Mutations in a nanobody directed at a DUF35 domain-containing protein

The target was a DUF35 domain-containing protein from Pseudomonadota, possibly a single domain of it: MSNDQAPKDYRESLIHLEYQYTAGSATTTFLNQVKEGRLVGQACPKCQAVYVPPRGSCPRDGIATTIEVPLTDKGCIESFTVVHIPIPGNPIVPPYVCAMVRLDKANISFLHLIQGVEIDNIRIGMRIQAVWKPKEEWTHSLENIKWFAPIDEPDIDVSTLRFQAS

The starting binder was this nanobody, numbered sequentially along the chain: QVQLQESGGGLVQPGGSLRLSCAASGSTSDINVMGWYRQVPGKERELVATISRSGRIGFADSARGRFTISRGNAKNTVYLQMNNLKPEDTAVYYCWSLGAYPPAEETWGQGTQVTVSS

All structures and binding effects here were computed, and experiments might show something different.

The first mutant carried Y101H in CDR3, where the binder's Tyr101 had rested against Lys135 and Trp138 of the target. Predicted binding went down sharply, and the starting sequence remained the working design. The mutant could not be placed reliably on the target. The smaller, more polar histidine ring may have covered the lysine and tryptophan too poorly to anchor this version of the binder.

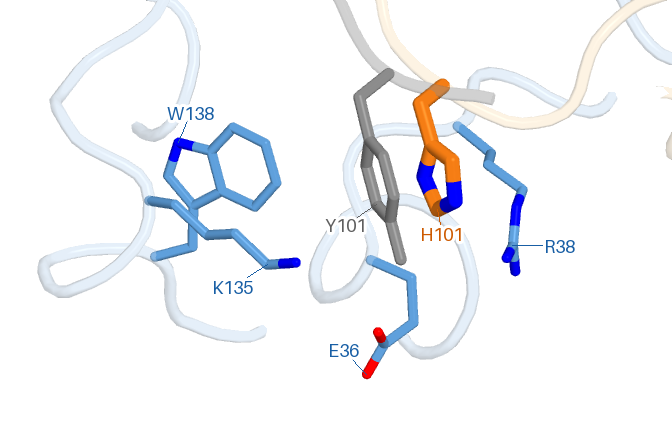
Y101H, with the old side chain in gray, the new one in orange, and target residues Glu36, Arg38, Lys135 and Trp138 in blue. In every panel, a dashed line is a polar contact in that particular model; only those that persist from model to model count as bonds in the text.

The second mutant combined T50V in CDR2 with L98S and A104S in CDR3. The binder's Leu98 had lain against target Pro70 and Thr72, while its Thr50 grazed that proline and its Ala104 grazed target Thr72 and Asp73. The prediction was a severe impairment, and the set was dropped. No dependable bound structure emerged. Loss of the leucine's nonpolar bulk was a plausible cause, although the three effects could not be separated.

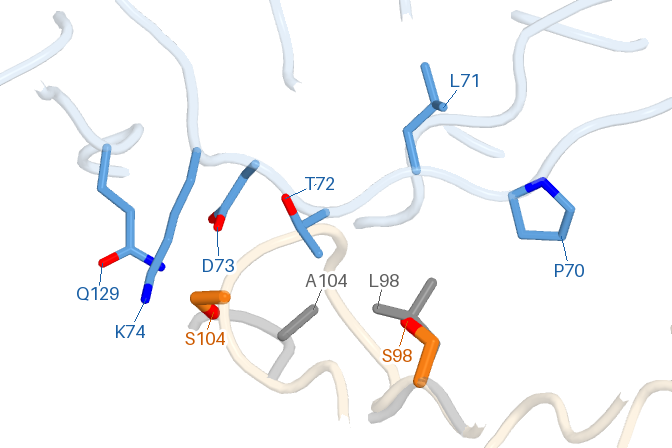
L98S and A104S, laid onto the working design's pose near target Pro70, Thr72 and Asp73.

A104N changed only the alanine, at its light contact with target Thr72 and Asp73. With this mutation, the binder was expected to bind far less strongly, so alanine stayed. The binding geometry became uncertain. Perhaps a larger polar side chain had too little room beside that target loop.

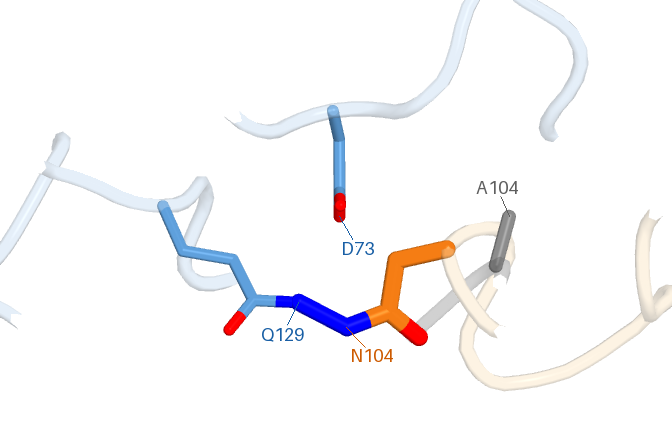
A104N beside target Asp73 and Gln129.

N32D altered CDR1, where the binder's Asn32 had leaned against Arg38 in a target loop. Carrying it, the binder formed a much stronger predicted interaction, and this mutant became the working design. Asp32 kept the contact and added a salt bridge to the arginine, while binder Tyr101 lost its packing against target Trp138. Aspartate is nearly the same shape as asparagine, so the gain probably came from placing a negative charge opposite a positive one.

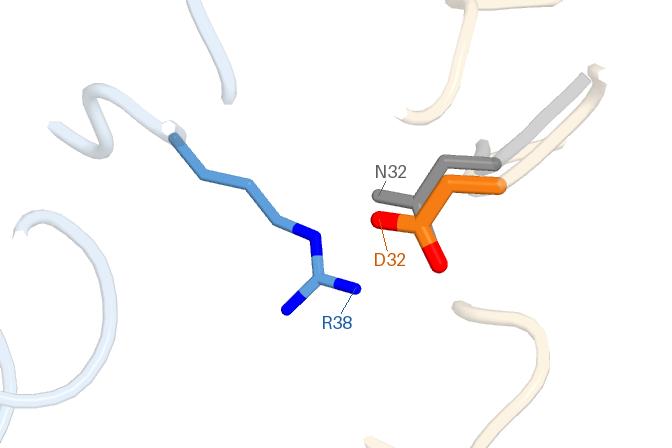
N32D beside target Arg38.

The next mutant joined R53S in CDR2 to G99E and Y101H in CDR3. The binder's Arg53 and Gly99 had no lasting contact with the target, and its Tyr101 lay against target Lys135. Predicted binding went up, and all three mutations entered the working design. Ser53 and Glu99 found no regular partners, and His101 only brushed the lysine, so the contacts did not explain the gain. A more negative binder may have suited the target's nearby basic residues. Histidine, so damaging in the starting sequence, was evidently tolerable in this company.

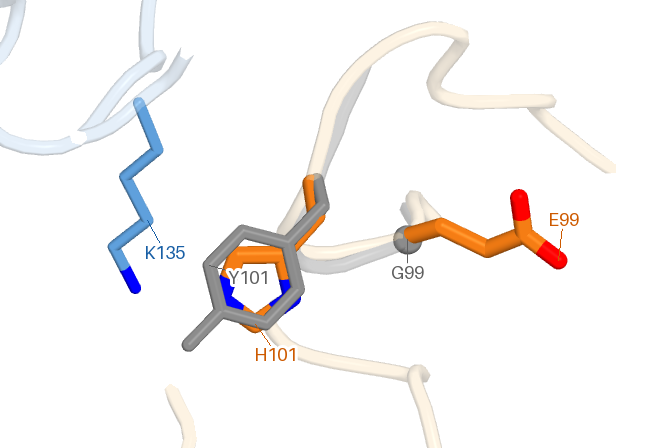
Y101H and G99E, shown with target Lys135.

D32N, H101F and E106D were then made together. The binder's Asp32 had paired with target Arg38, its His101 had brushed target Lys135, and its Glu106 in CDR3 had met target Thr72 while forming a salt bridge with target Lys105. A large impairment was predicted, and none was kept. Asp106 preserved both interactions, and Phe101 skimmed target Glu36, Arg38 and Lys135, but Asn32 lost the salt bridge. That loss was the likeliest cause, given the effect of N32D alone.

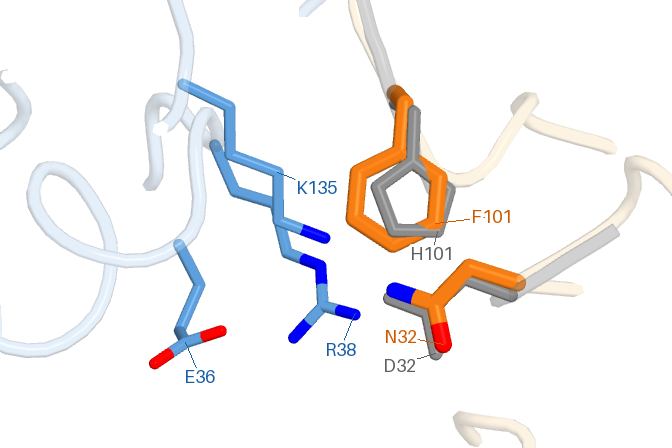
H101F and D32N, with target Glu36, Arg38 and Lys135.

Another mutant carried D32A, L98P and P103L. In the binder, Asp32 had supplied the charge opposite target Arg38, Leu98 had covered target Pro70 and Thr72, and Pro103 had lightly met target Asp73 and Gln129. So altered, the binder was expected to bind much less strongly, and the working design stood. No credible complex was obtained. Removing the acid and moving prolines within CDR3, which could reshape its backbone, may both have contributed.

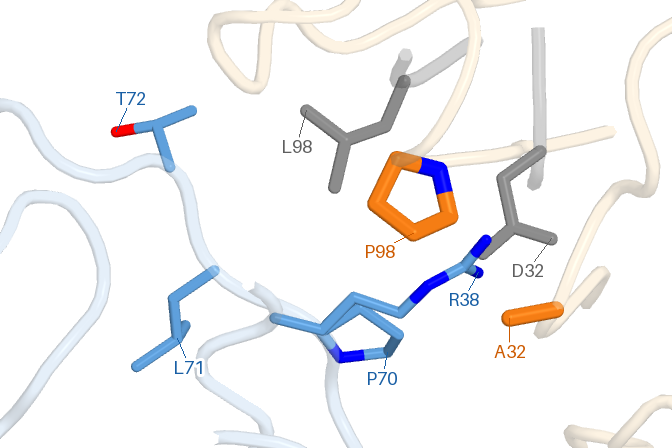
L98P and D32A, with target Arg38, Pro70, Leu71 and Thr72.

E106N replaced the binder glutamate that lay against target Thr72 and paired with target Lys105. The modelled interaction was far weaker than that of the working design, and glutamate was retained. The mutant's position on the target was unresolved. A shorter, neutral amide cannot form a salt bridge, which suggested that the pairing with the lysine mattered.

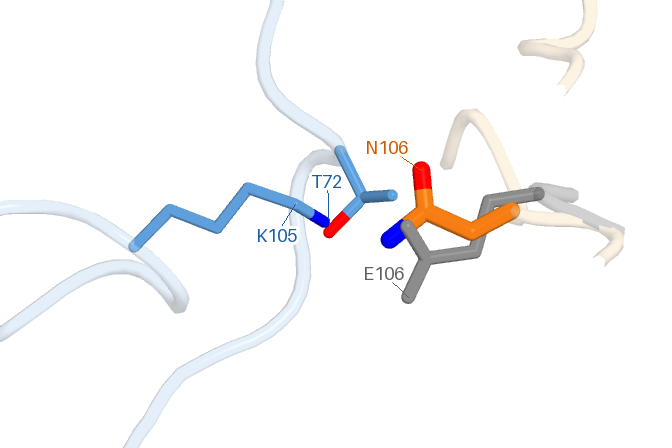
E106N, superimposed on the working design's pose beside target Thr72 and Lys105.

G58T added a side chain in CDR2, where the binder's glycine had only just reached Glu68 on a target strand. Predicted binding stayed about level, and the mutation was not adopted. Thr58 made fuller contact with the glutamate. There appeared to be room for a small side chain, but little reward for filling it.

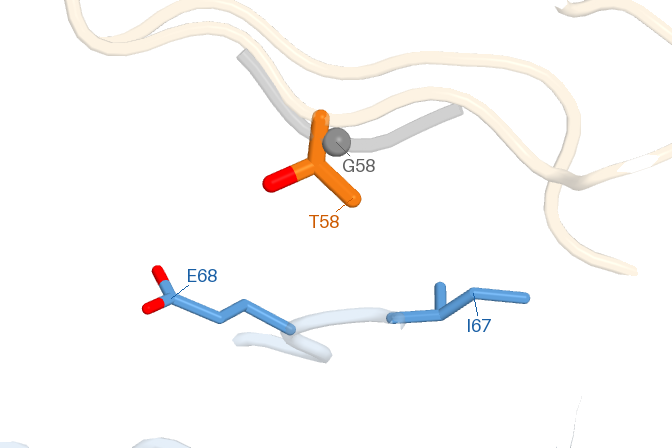
G58T beside target Ile67 and Glu68.

F59P in CDR2 was combined with P102R and A104T in CDR3. The binder's Pro102 had nestled against target Gly37, Trp132 and Trp138, its Phe59 had grazed target Ile67, and its Ala104 had grazed target Thr72 and Asp73. The computed result was a severe impairment, and the set was discarded.

New contacts nevertheless formed. Arg102 hydrogen-bonded to the backbone of target Gly37, and Thr104 pressed against target Thr72 and made backbone hydrogen bonds with target Asp73 and Gln129. Pro59 stayed at the margin, while binder Leu47 and Leu98 reached target Val69 and Leu71, respectively. The arginine, however, lacked the old contact with target Trp138. That loss, crowding at binder position 104 or backbone strain from Pro59 could have outweighed the additions.

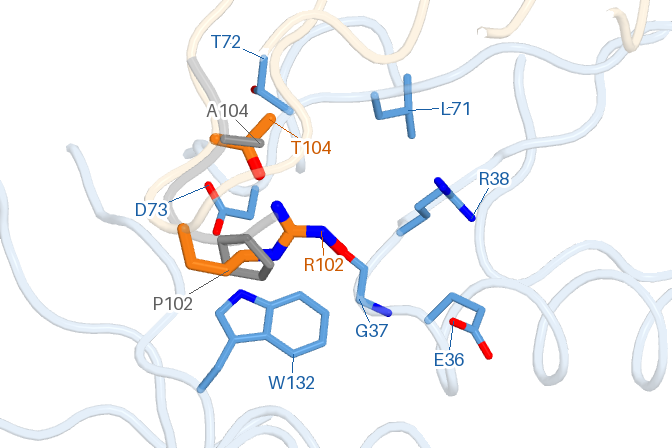
P102R and A104T, with target residues including Gly37, Thr72, Asp73 and Trp132.

The following mutant restored two starting residues, through S53R and H101Y, and added P102G. The binder's Ser53 had been without a steady partner, its His101 had skimmed target Lys135, and its Pro102 had sat against target Gly37, Trp132 and Trp138. With these mutations, weaker binding was predicted, and they were set aside. Arg53 remained unengaged, and Gly102 only brushed target Asp73 and Trp132. Tyr101 took over the proline's partners and lay against the lysine, while several framework contacts shifted. The tyrosine may have been unable to make up for the rigidity lost when proline became glycine.

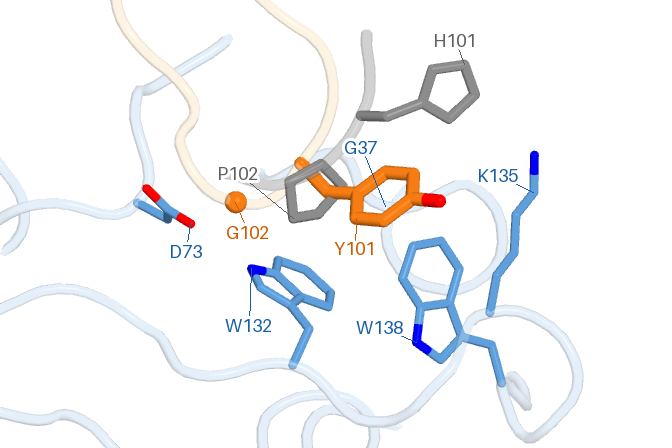
H101Y and P102G, with target Gly37, Asp73, Trp132, Lys135 and Trp138.

P103N replaced the neighboring binder proline, which had made glancing contact with target Asp73 and Gln129. The predicted interaction roughly matched that of the working design, which was left unchanged. Asn103 touched the same residues just as lightly. Elsewhere, gains such as a hydrogen bond from binder Ser54 to target Arg38 accompanied losses of packing against target Gly37 and Lys105. These may have balanced out around a fairly permissive position.

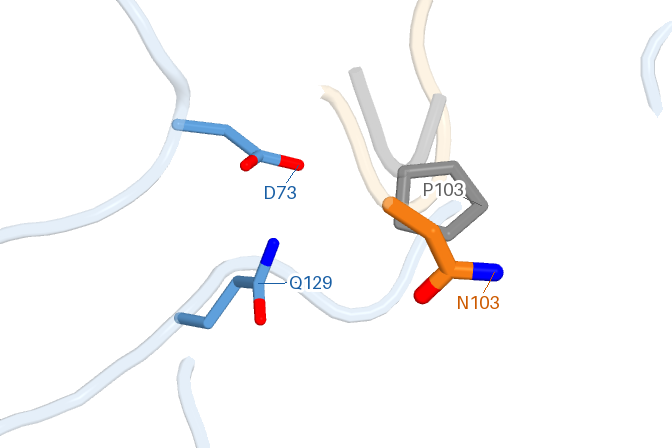
P103N beside target Asp73 and Gln129.

L98M exchanged the binder leucine over target Pro70 and Thr72 for a longer, unbranched side chain. Predicted binding went down, so leucine stayed. Met98 kept both contacts and also reached target Leu71, but binder Val33 lost its contact with target Pro70. The compact, branched leucine probably fitted better among the residues surrounding that proline.

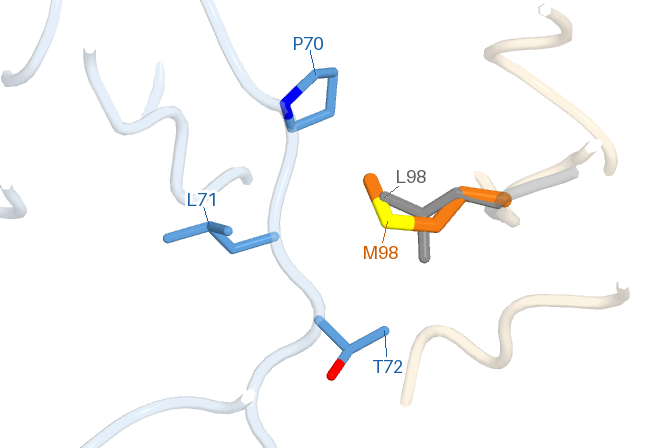
L98M beside target Pro70, Leu71 and Thr72.

R56Y changed the CDR2 arginine that formed a salt bridge with target Glu68. An impairment was predicted, and arginine was kept. Tyr56 lay against the glutamate and hydrogen-bonded to it, while binder Pro102 lost contact with target Gly37, among other shifts. A neutral hydroxyl was apparently an incomplete substitute for a positive charge.

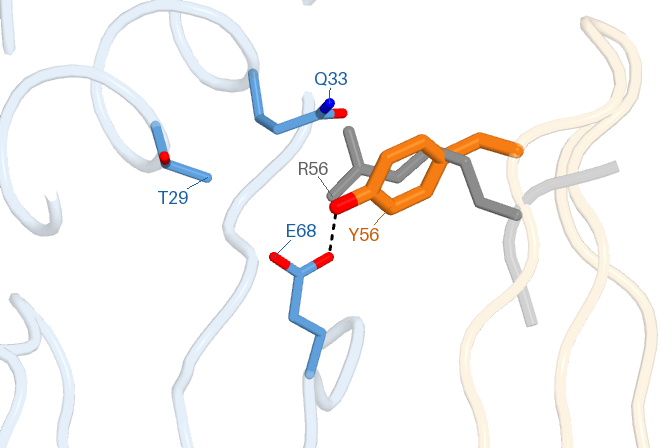
R56Y, with target Thr29, Gln33 and Glu68.

A104P placed a third consecutive proline in CDR3, where alanine had lightly touched target Thr72 and Asp73. With this mutation, the binder was expected to bind less strongly, and it was not carried forward. Pro104 sat more firmly against both residues, but binder Pro102 lost its packing against target Gly37 and Trp132. The added ring may have gained a local fit by displacing a more valuable part of the loop.

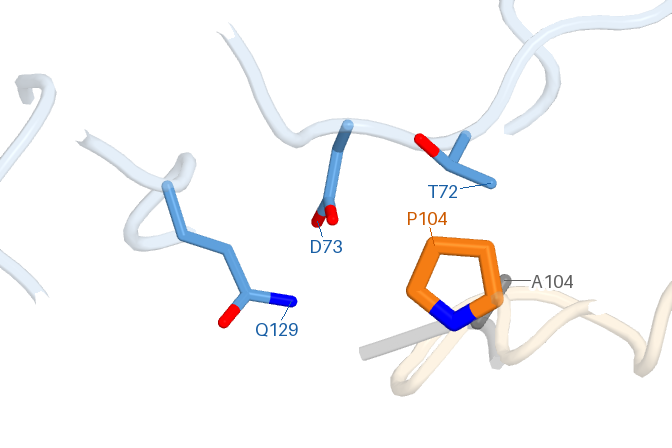
A104P beside target Thr72, Asp73 and Gln129.

F59L trimmed the CDR2 phenylalanine that grazed target Ile67. Carrying it, the binder formed a stronger predicted interaction, and the mutant became the working design. Leu59 still only grazed the isoleucine, while framework Leu47 settled against target Val69. That contact had also appeared in mutants that brought no improvement, so it was not a sufficient explanation. The smaller side chain may have let this face of the binder seat more comfortably.

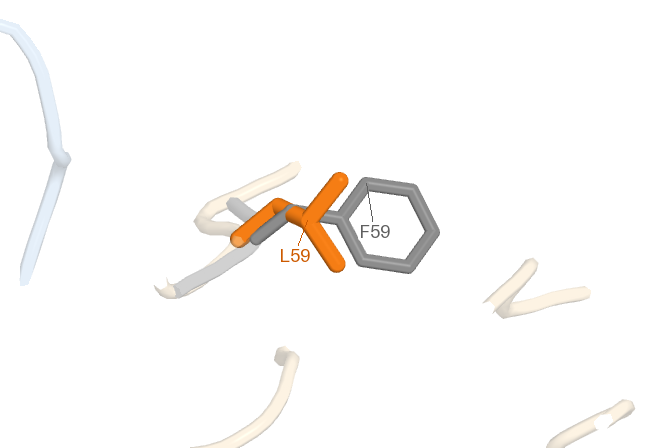
F59L, with no target residue near enough to be drawn.

S53R, R56V and L59F were next combined in CDR2. The binder's Ser53 had no regular partner, its Arg56 had paired with target Glu68, and its Leu59 had skimmed target Ile67. Predicted binding fell steeply, and the working design was retained. Neither Arg53 nor Val56 held a steady contact, and Phe59 remained marginal. Binder Leu47 and Thr50 also lost their packing against target Val69 and Pro70, respectively. Removing the salt bridge and reversing F59L probably both hurt, as the single mutations at those positions suggested.

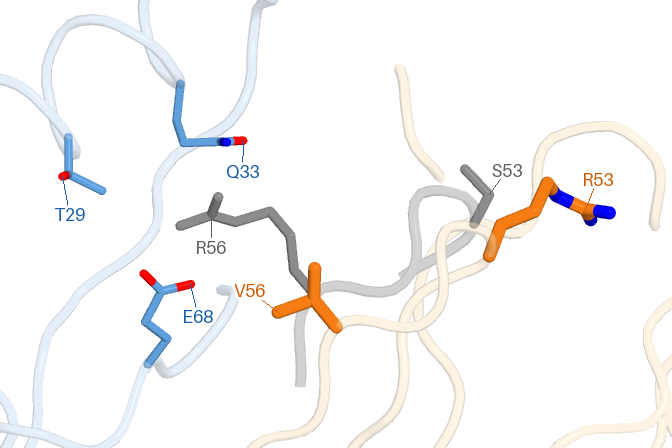
R56V and S53R, with target Thr29, Gln33 and Glu68.

G58W introduced a tryptophan where the binder's glycine had faintly touched target Glu68. The prediction was a large impairment, and glycine stayed. No trustworthy bound arrangement was found. Since threonine had been tolerated here, the likely difficulty was the bulk of the indole ring so close to the target strand.

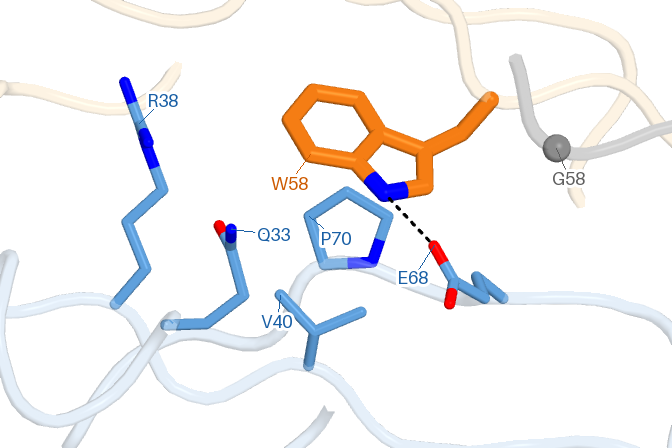
G58W, with target Gln33, Arg38, Val40, Glu68 and Pro70.

The best design overall carried N32D, R53S, F59L, G99E and Y101H, and was predicted to bind far better than the starting nanobody. Its sequence was: QVQLQESGGGLVQPGGSLRLSCAASGSTSDIDVMGWYRQVPGKERELVATISSSGRIGLADSARGRFTISRGNAKNTVYLQMNNLKPEDTAVYYCWSLEAHPPAEETWGQGTQVTVSS

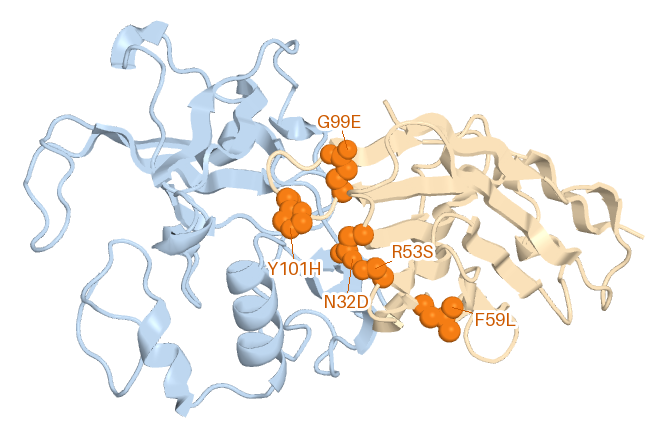
The final complex, with the target in pale blue, the binder in pale orange, and side chains that differ from the start as orange spheres.

The predictions favored a binder that matched the target's charges around a closely fitted nonpolar center. The best-supported pairings were binder Asp32 with target Arg38, binder Arg56 with target Glu68, and binder Glu106 with target Lys105. Every neutral alternative at these positions fared worse. In the confidently modelled final complex, the binder's Val33, Thr50, Trp96 and Leu98 surrounded target Pro70, with leucine preferred to methionine at position 98, and its rigid Pro102 met target Gly37, Trp132 and Trp138. The framework also took part, although it was never mutated: Tyr37 and Trp108 lay against target Lys105, Leu47 against target Val69 and Asp61 against target Pro45, while Glu44 formed a salt bridge with target Arg162.

At the binder's margins, the predictions favored leucine at position 59, alanine at 104 and a small residue at 58, while Ser53, Glu99 and His101 were supported only as a group. They argued against neutralizing the three tested salt bridges, adding great bulk at position 58, enlarging Ala104, or seeking extra contacts at the expense of the fit around Leu98 and Pro102.